Q: The target is the transposon-transfer assisting protein from Lachnospiraceae.

Target sequence: MRCISLNHDELMIIGCFYEGSKEETILLLEDTMNVLKEVRMDESDDEMIQMLETAIEKLKKMDEATFASLDLQKYLNDLQEDQKND

Starting minibinder: PSPSERAHARKMRLPLDKMLATQRIMREVARDFAGLSAAERFEIVVERVRPENRRLDAEAALQ

A model of the two together, with the target as the first chain:
Amino acid sequence: MRCISLNHDELMIIGCFYEGSKEETILLLEDTMNVLKEVRMDESDDEMIQMLETAIEKLKKMDEATFASLDLQKYLNDLQEDQKND
Amino acid sequence: PSPSERAHARKMRLPLDKMLATQRIMREVARDFAGLSAAERFEIVVERVRPENRRLDAEAALQ
Repeated sequence: MRCISLNHDELMIIGCFYEGSKEETILLLEDTMNVLKEVRMDESDDEMIQMLETAIEKLKKMDEATFASLDLQKYLNDLQEDQKND
Repeated sequence: PSPSERAHARKMRLPLDKMLATQRIMREVARDFAGLSAAERFEIVVERVRPENRRLDAEAALQ
């Protein structure tokens, strides 16, 4: 029995797209990824799209209790503070 | 935040800005074009996101 391991980037992405439930969050991420794939302009967009794909895959493997336990607010606060202060 | 945390947040700024702009546009199109099909709304979203992402790339290059 092993918990799904999310890295810092994946946690930031999930936090930005949080919709209250795992399933709704996955749907929003998938829709966003599909748009970005269609817009894709260069190889740097490929890295962004890969990050989305990996986060979605991990969320699909995760149960709802584990999802509910994620410490997403910390990463949202850090991102917001950096954007303001930058 | 520490210098390391600020550096990491800066690295993620452009990707996250593109993702969030896409989400915002998707919500606007869903609201404003509810009478259209999902395929039609998708096309509108793509055509609005493309120039926005181009602008975000240009802004990042100036920084």

A: All structures and binding effects here are computed predictions, not measurements.

Q: In the first round, how do Leu16→Met and Asn53→Val in the binder look for binding?

A: Unremarkable, with predicted binding about unchanged. In the binder's first helix, Met16 keeps leucine's contacts with target Met12 and Ile13, trading Leu79 for Cys16. In the second helix, Val53 rests on target Val39, which asparagine only grazed. Binder Arg13 loses its salt bridge to target Asp82, so gains and losses may cancel. The starting design remains the running best.

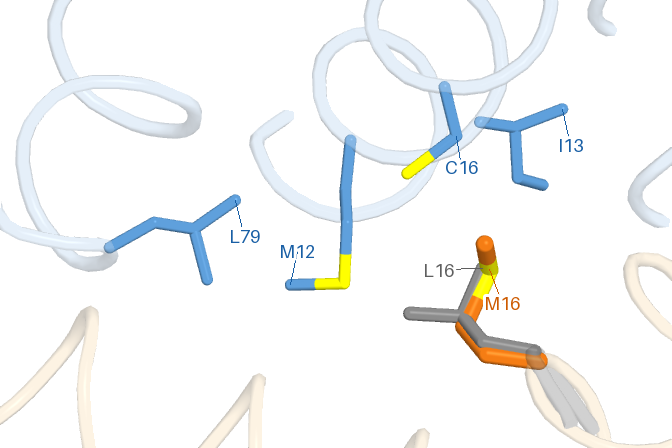
Leu16→Met, with the old side chain gray, the new one orange, and target Met12, Ile13, Cys16 and Leu79 blue. Here and below, any dashes link polar atoms that lie close in one sampled model; only those that persist from model to model count as bonds in the text.

Q: Suppose Glu5→Arg and Gln23→Pro are introduced. What happens to binding?

A: It likely improves. Both swaps sit in the first helix. Binder Glu5 puts a negative charge near target Asp78, whereas arginine forms a salt bridge with it and touches target His8 and Lys74, despite the lysine's like charge. Pro23 keeps glutamine's contacts with target Phe17 and Leu28. Turning repulsion into attraction is a plausible reason, though neither swap is tested alone. Both carry forward into the running best.

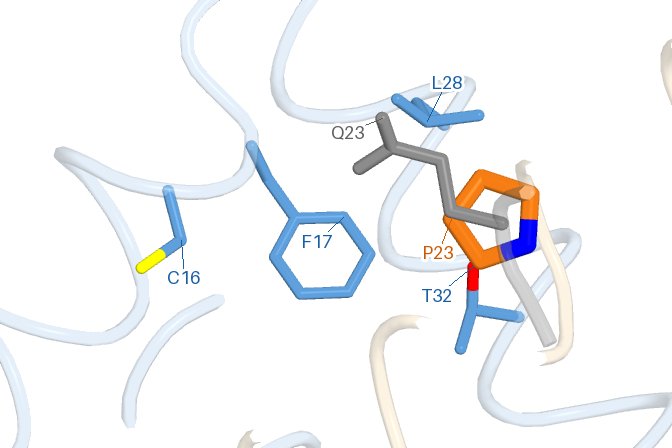
Gln23→Pro beside target Cys16, Phe17, Leu28 and Thr32.

Q: Would Met26→Pro with Arg54→Ala hurt the binder's grip on the target?

A: Yes, the predicted grip weakens sharply, and no reliable bound structure emerges. In the running best, binder Met26 touches target Asp31 and binder Arg54 touches target Met41. Proline cannot donate a backbone hydrogen bond, so another one a turn after Pro23 may distort the first helix. Shortening Arg54 could also contribute. Neither swap is kept.

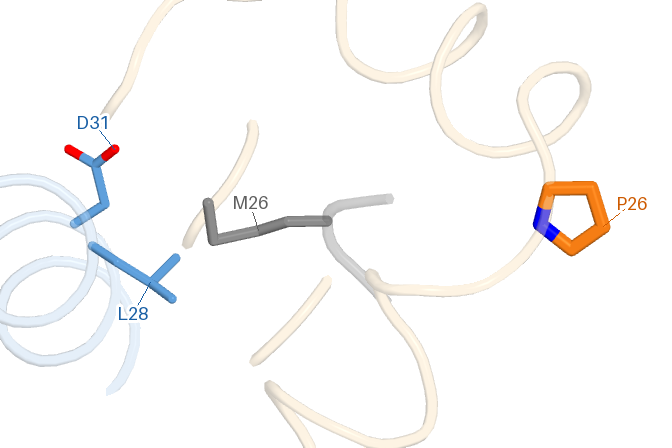
Met26→Pro overlaid on the earlier pose, near target Leu28 and Asp31.

Q: Assume Leu16→Tyr and Met19→Arg are introduced. Is binding predicted to drop?

A: Yes, steeply, and the binder can no longer be placed with confidence. Its Leu16 lies against target Met12, Ile13, Cys16 and Leu79, while its Met19 nestles among target Ile13, Phe17, Met48, Met51 and Leu52. That oily surface probably accommodates neither a buried charge nor a bulky tyrosine well, though their effects cannot be separated. The running best stands.

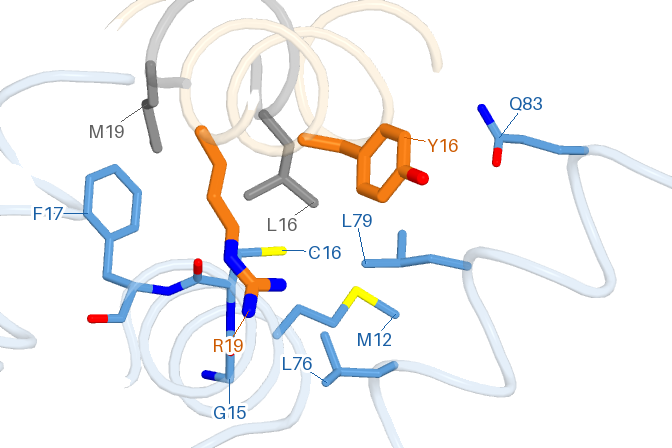
Leu16→Tyr and Met19→Arg overlaid on the earlier pose, with target Met12, Cys16, Phe17 and Leu79.

Q: Are Arg10→Lys and Met12→Leu in the binder expected to increase its affinity?

A: No, a decrease is expected, so both are dropped. Lys10 meets target Asp82, which arginine only brushed. Leu12 retains target Asp9, Met12 and Met51 but loses Ile13, perhaps because branched leucine lacks methionine's reach. The salt bridge from binder Lys11 to target Asp9 also disappears.

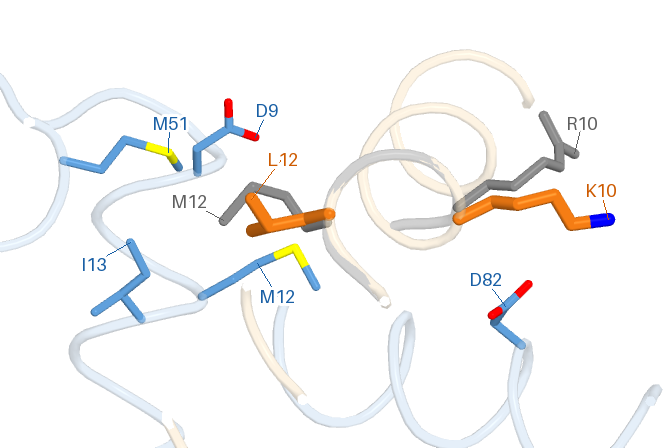
Binder Met12→Leu and Arg10→Lys with target Asp9, Met12, Ile13, Met51 and Asp82.

Q: If we introduce Leu16→Thr and Val45→Ala, should we expect the binder to improve?

A: No, expect a decline. Thr16 only grazes target Met12, giving up leucine's broad hydrophobic contact. On the second helix, Ala45 hardly reaches target Val35, where valine sat snugly. Both smaller side chains probably leave nonpolar surface poorly covered, and the running best is unchanged.

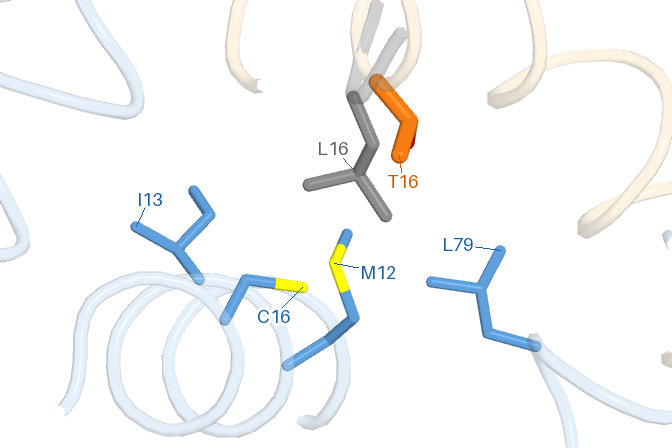
Leu16→Thr beside target Met12, Ile13, Cys16 and Leu79.

Q: How does a round with Ala9→Pro and Met26→Phe look for binding?

A: Poor; predicted binding deteriorates. Binder Ala9 fits against target Asp78, Leu79 and Asp82, while proline makes no lasting contact and may disturb the first helix. Phe26 keeps target Asp31 and adds Val35, so extra contact at one site does not ensure a better design. Both swaps are set aside.

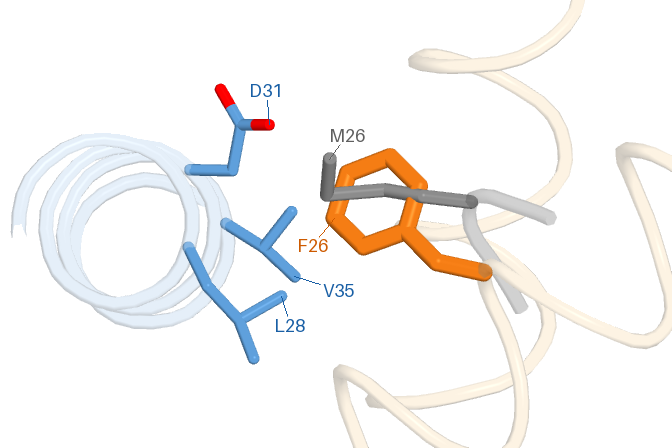
Met26→Phe with target Leu28, Asp31 and Val35.

Q: Suppose the binder takes Arg5→Tyr and Arg13→Lys. What happens?

A: Binding probably weakens. Tyr5 still touches target His8 but cannot form the salt bridge to Asp78. Binder Arg13 pairs with target Asp82 and Asp86 and leans on Gln83, whereas lysine holds none of these despite its matching charge. Losing these links to an acidic stretch plausibly explains the decline, so both arginines stay.

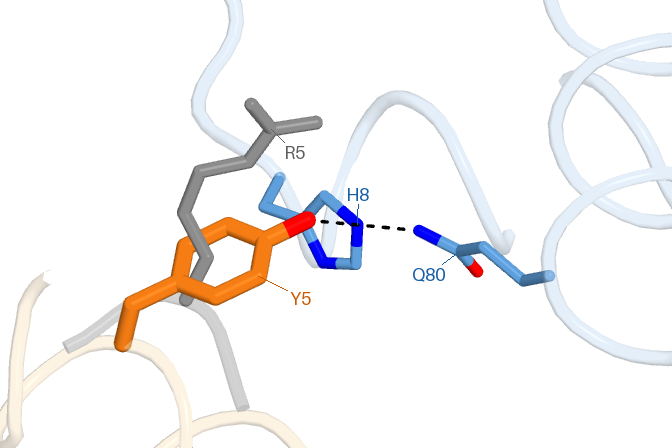
Arg5→Tyr, with the old binder overlaid on the new pose, near target His8 and Gln80.

Q: Would Arg5→Glu with Asp57→Asn hurt the binder's grip?

A: Yes, modelled binding weakens. Restoring glutamate removes the bridge to target Asp78 and leaves only a glancing contact with Lys74. Asn57, on the binder's second helix, removes a negative charge near target Asp42, but any relief is apparently too small to compensate. This fits a preference for arginine at binder position 5 without isolating it. Neither swap is kept.

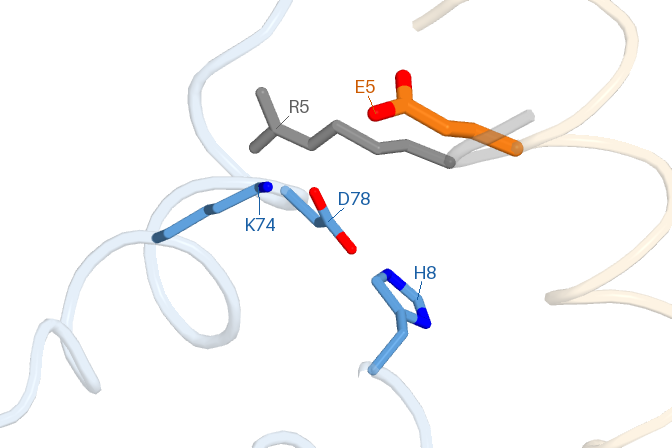
Arg5→Glu beside target His8, Lys74 and Asp78.

Q: Assume Arg13→Lys comes with Lys18→His. Is binding predicted to drop?

A: Yes, a large drop is predicted, with no dependable bound arrangement. Binder Lys18 normally bridges to target Asp45 and lies along Met48, and a shorter, mostly neutral histidine is unlikely to do both. With Arg13 also replaced, the binder may lose its hold on two separate acidic patches. The running best stays.

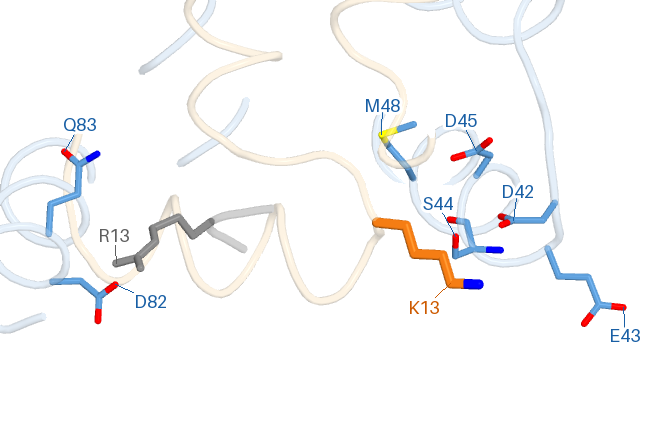
Arg13→Lys overlaid on the earlier pose, with target residues including Asp45, Met48, Asp82 and Gln83.

Q: Are Met26→Trp and Val46→Lys expected to raise affinity?

A: No, a large decrease is expected, and the binder's placement becomes uncertain. Its Val46 sits against target Val35, Glu38 and Val39. Lysine might seem suited to the glutamate, but it also brings charge to two valines, and tryptophan may be too bulky beside target Asp31. Either could be responsible, and both are discarded.

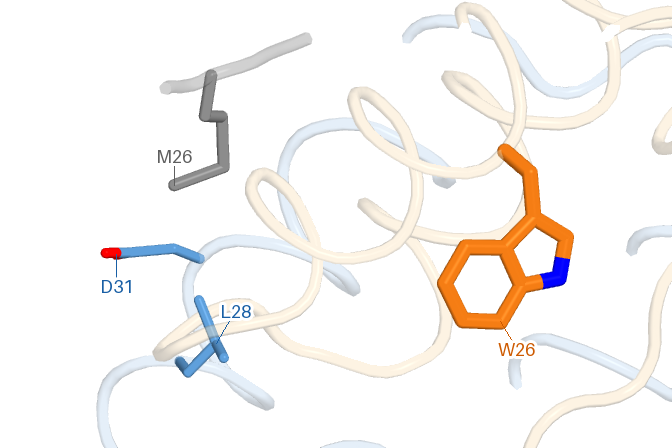
Met26→Trp overlaid on the earlier pose, near target Leu28 and Asp31.

Q: If we introduce Pro15→Phe and Met26→Ala, should we expect improvement?

A: Yes, improvement is expected. In the first helix, Pro15 touches only target Met51, while phenylalanine spreads across Glu47, Met48 and Met51. Binder Lys11 also gains a salt bridge to target Glu47. Ala26 gives up the contact with target Asp31, and binder Arg5 loses its packing against target Lys74 and Asp78. Aromatic rings sit well against methionines, making Phe15 the likelier contributor, although alanine may help by favoring the helix. Both swaps join the running best.

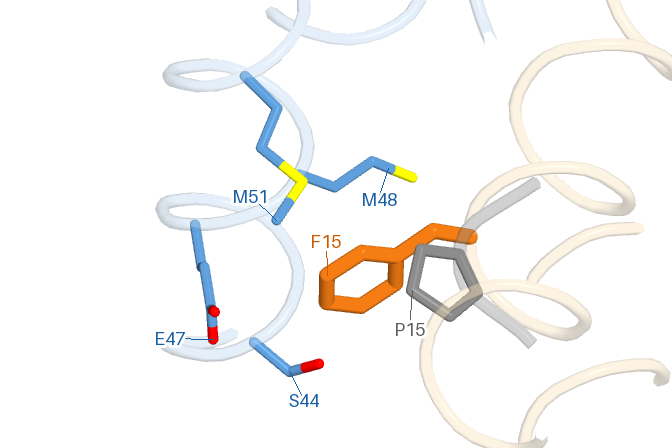
Pro15→Phe with target Ser44, Glu47, Met48 and Met51.

Q: How do Pro23→Arg and Val46→Tyr look for binding?

A: Unfavorable; computed binding falls. Arg23 keeps target Phe17 and adds Leu28, while Tyr46 keeps target Glu38 and trades Val35 for Val39. Elsewhere, binder Leu20 loses target Cys16, and binder Arg50 loses its hydrogen bond to the backbone of target Glu38. The larger side chains may nudge their neighbors out of place. Neither carries forward.

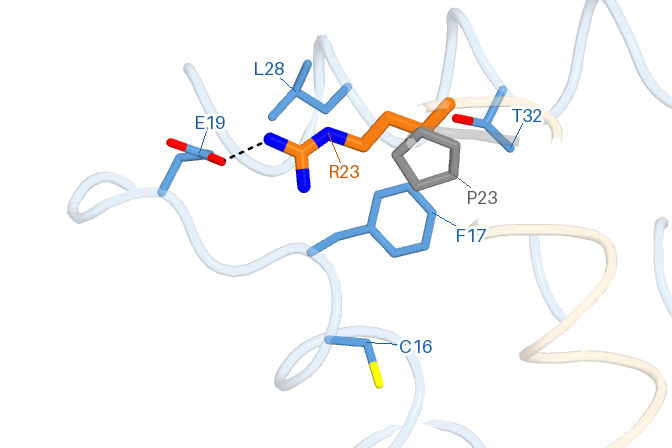
Pro23→Arg among target Cys16, Phe17, Glu19, Leu28 and Thr32.

Q: Suppose Leu16→Val and Leu20→Trp go in. What happens to binding?

A: It probably weakens. The shorter Val16 retains target Met12 but loses Ile13, and Trp20 retains target Phe17 but loses Cys16. Both replacements are hydrophobic, which suggests that shape matters as well as oiliness along this part of the first helix. The running best keeps its leucines.

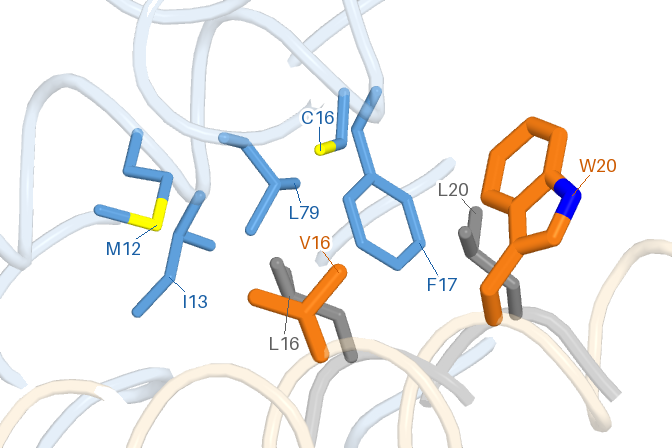
Leu16→Val and Leu20→Trp with target Met12, Ile13, Cys16, Phe17 and Leu79.

Q: Would Arg50→Leu with Arg54→Leu hurt the binder's grip?

A: Yes, severely in the prediction, which yields no trustworthy complex. Binder Arg50 hydrogen-bonds to the backbone of target Glu38 and rests on Val39, while binder Arg54 only skims target Met41. Leucine's side chain cannot make that bond, and removing two positive charges may also reduce attraction to this acidic target. Both swaps are rejected.

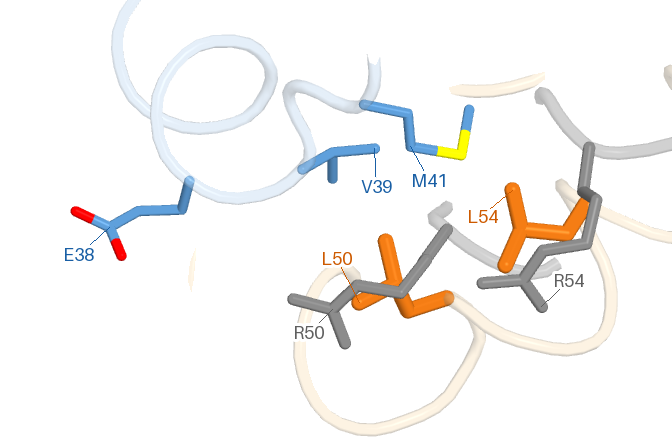
Arg50→Leu and Arg54→Leu overlaid on the earlier pose, near target Glu38, Val39 and Met41.

Q: Assume Arg6→Gln and Val49→Leu are introduced. Is binding predicted to drop?

A: Yes, it is predicted to fall a long way, leaving no convincing bound structure. Binder Val49 fits against target Val35 and Val39, where a longer leucine may crowd the interface. Binder Arg6 has no stable target contact, but an indirect role through charge or folding remains possible. The running best holds.

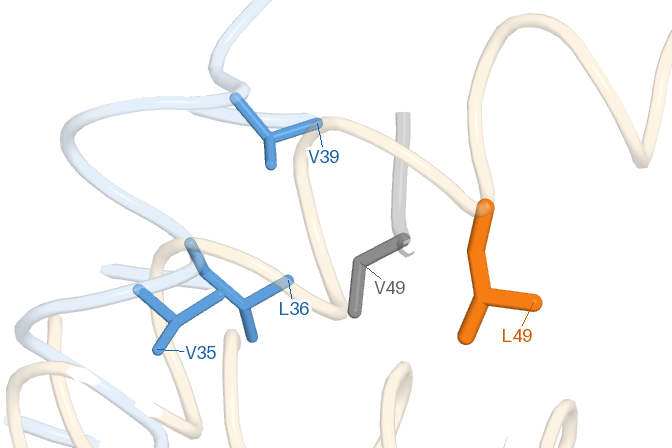
Val49→Leu overlaid on the earlier pose, beside target Val35, Leu36 and Val39.

Q: Is a round with Arg13→Leu and Thr22→Ser expected to increase affinity?

A: No, a large decrease is expected, with the binding position unresolved. In the running best, Arg13 now rests on target Gln83, and Thr22 on target Thr32 and Val35. Serine lacks the methyl group that probably helps fill that spot, and leucine removes a charge near the target's acidic end. Neither swap is adopted.

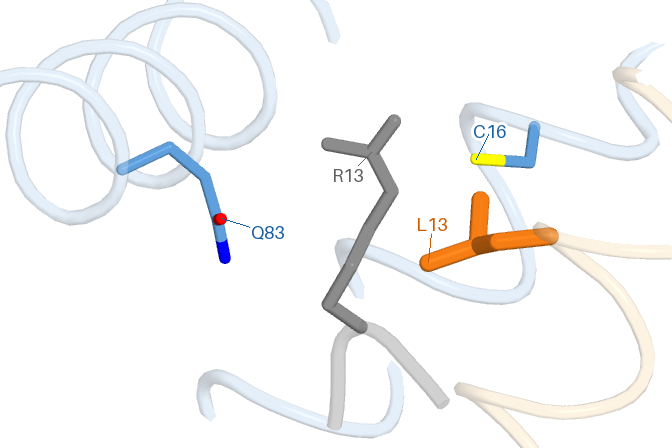
Arg13→Leu overlaid on the earlier pose, with target Cys16 and Gln83.

Q: If we introduce Arg6→Gln and Val46→Met, should we expect the binder to improve?

A: No, expect a steep decline. Met46 keeps target Glu38 but shifts from Val35 to Val39. Binder Phe42 loses target Asn34, and binder Arg50 loses its bond to the target backbone. Gln6, like arginine, makes no persistent contact. These modest changes do not fully explain so large a fall, and since Arg6→Gln appears in two very poor rounds, it cannot be assumed harmless. Both are left out.

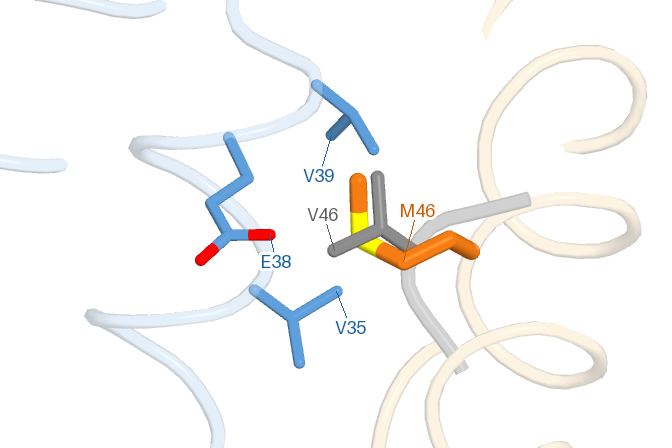
Val46→Met beside target Val35, Glu38 and Val39.

Q: Which design is best overall?

A: The one carrying Glu5→Arg, Pro15→Phe, Gln23→Pro and Met26→Ala. It is predicted to bind far better than the start, with a confidently modelled interface.

Its sequence: PSPSRRAHARKMRLFLDKMLATPRIAREVARDFAGLSAAERFEIVVERVRPENRRLDAEAALQ

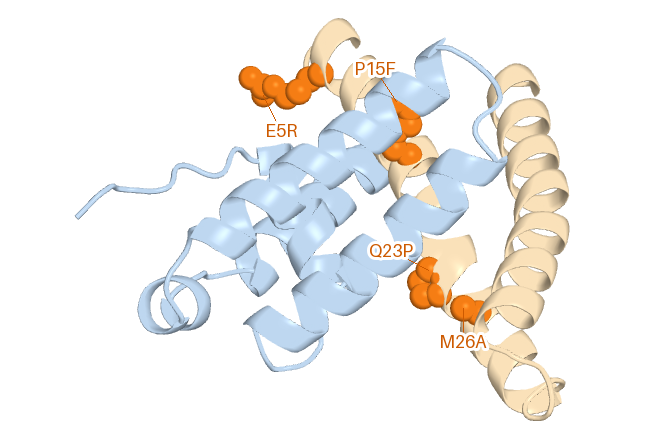
The whole final complex, with the target pale blue, the binder pale orange, and side chains that differ from the start as orange spheres.

Q: What does this target want from a binder?

A: The predictions favor a closely fitted hydrophobic face on two helices. On the binder's first helix, Met12, Leu16, Met19 and Leu20 cover the target patch around Met12, Ile13, Cys16 and Phe17, and an aromatic ring at binder position 15 covers target Met48 and Met51. Binder Thr22 and the second helix's Phe42, Val45, Val46 and Val49 surround target Val35, with valine's compact shape apparently suiting the last three.

Around that face, they favor positive side chains: binder Lys11 and Lys18 for target Glu47 and Asp45, Arg50 for the backbone of target Glu38, and Arg13 by target Gln83. Arginine also looks preferable at binder position 5, though its salt bridge is absent from the final interface. Binder position 26 can stay small.

Because the swaps come in pairs, each warning is an inference. The predictions argue against putting charge into the oily center, resizing the fitted leucines and valines, adding proline at binder position 9 or 26, and stripping arginines from a binder facing so acidic a target.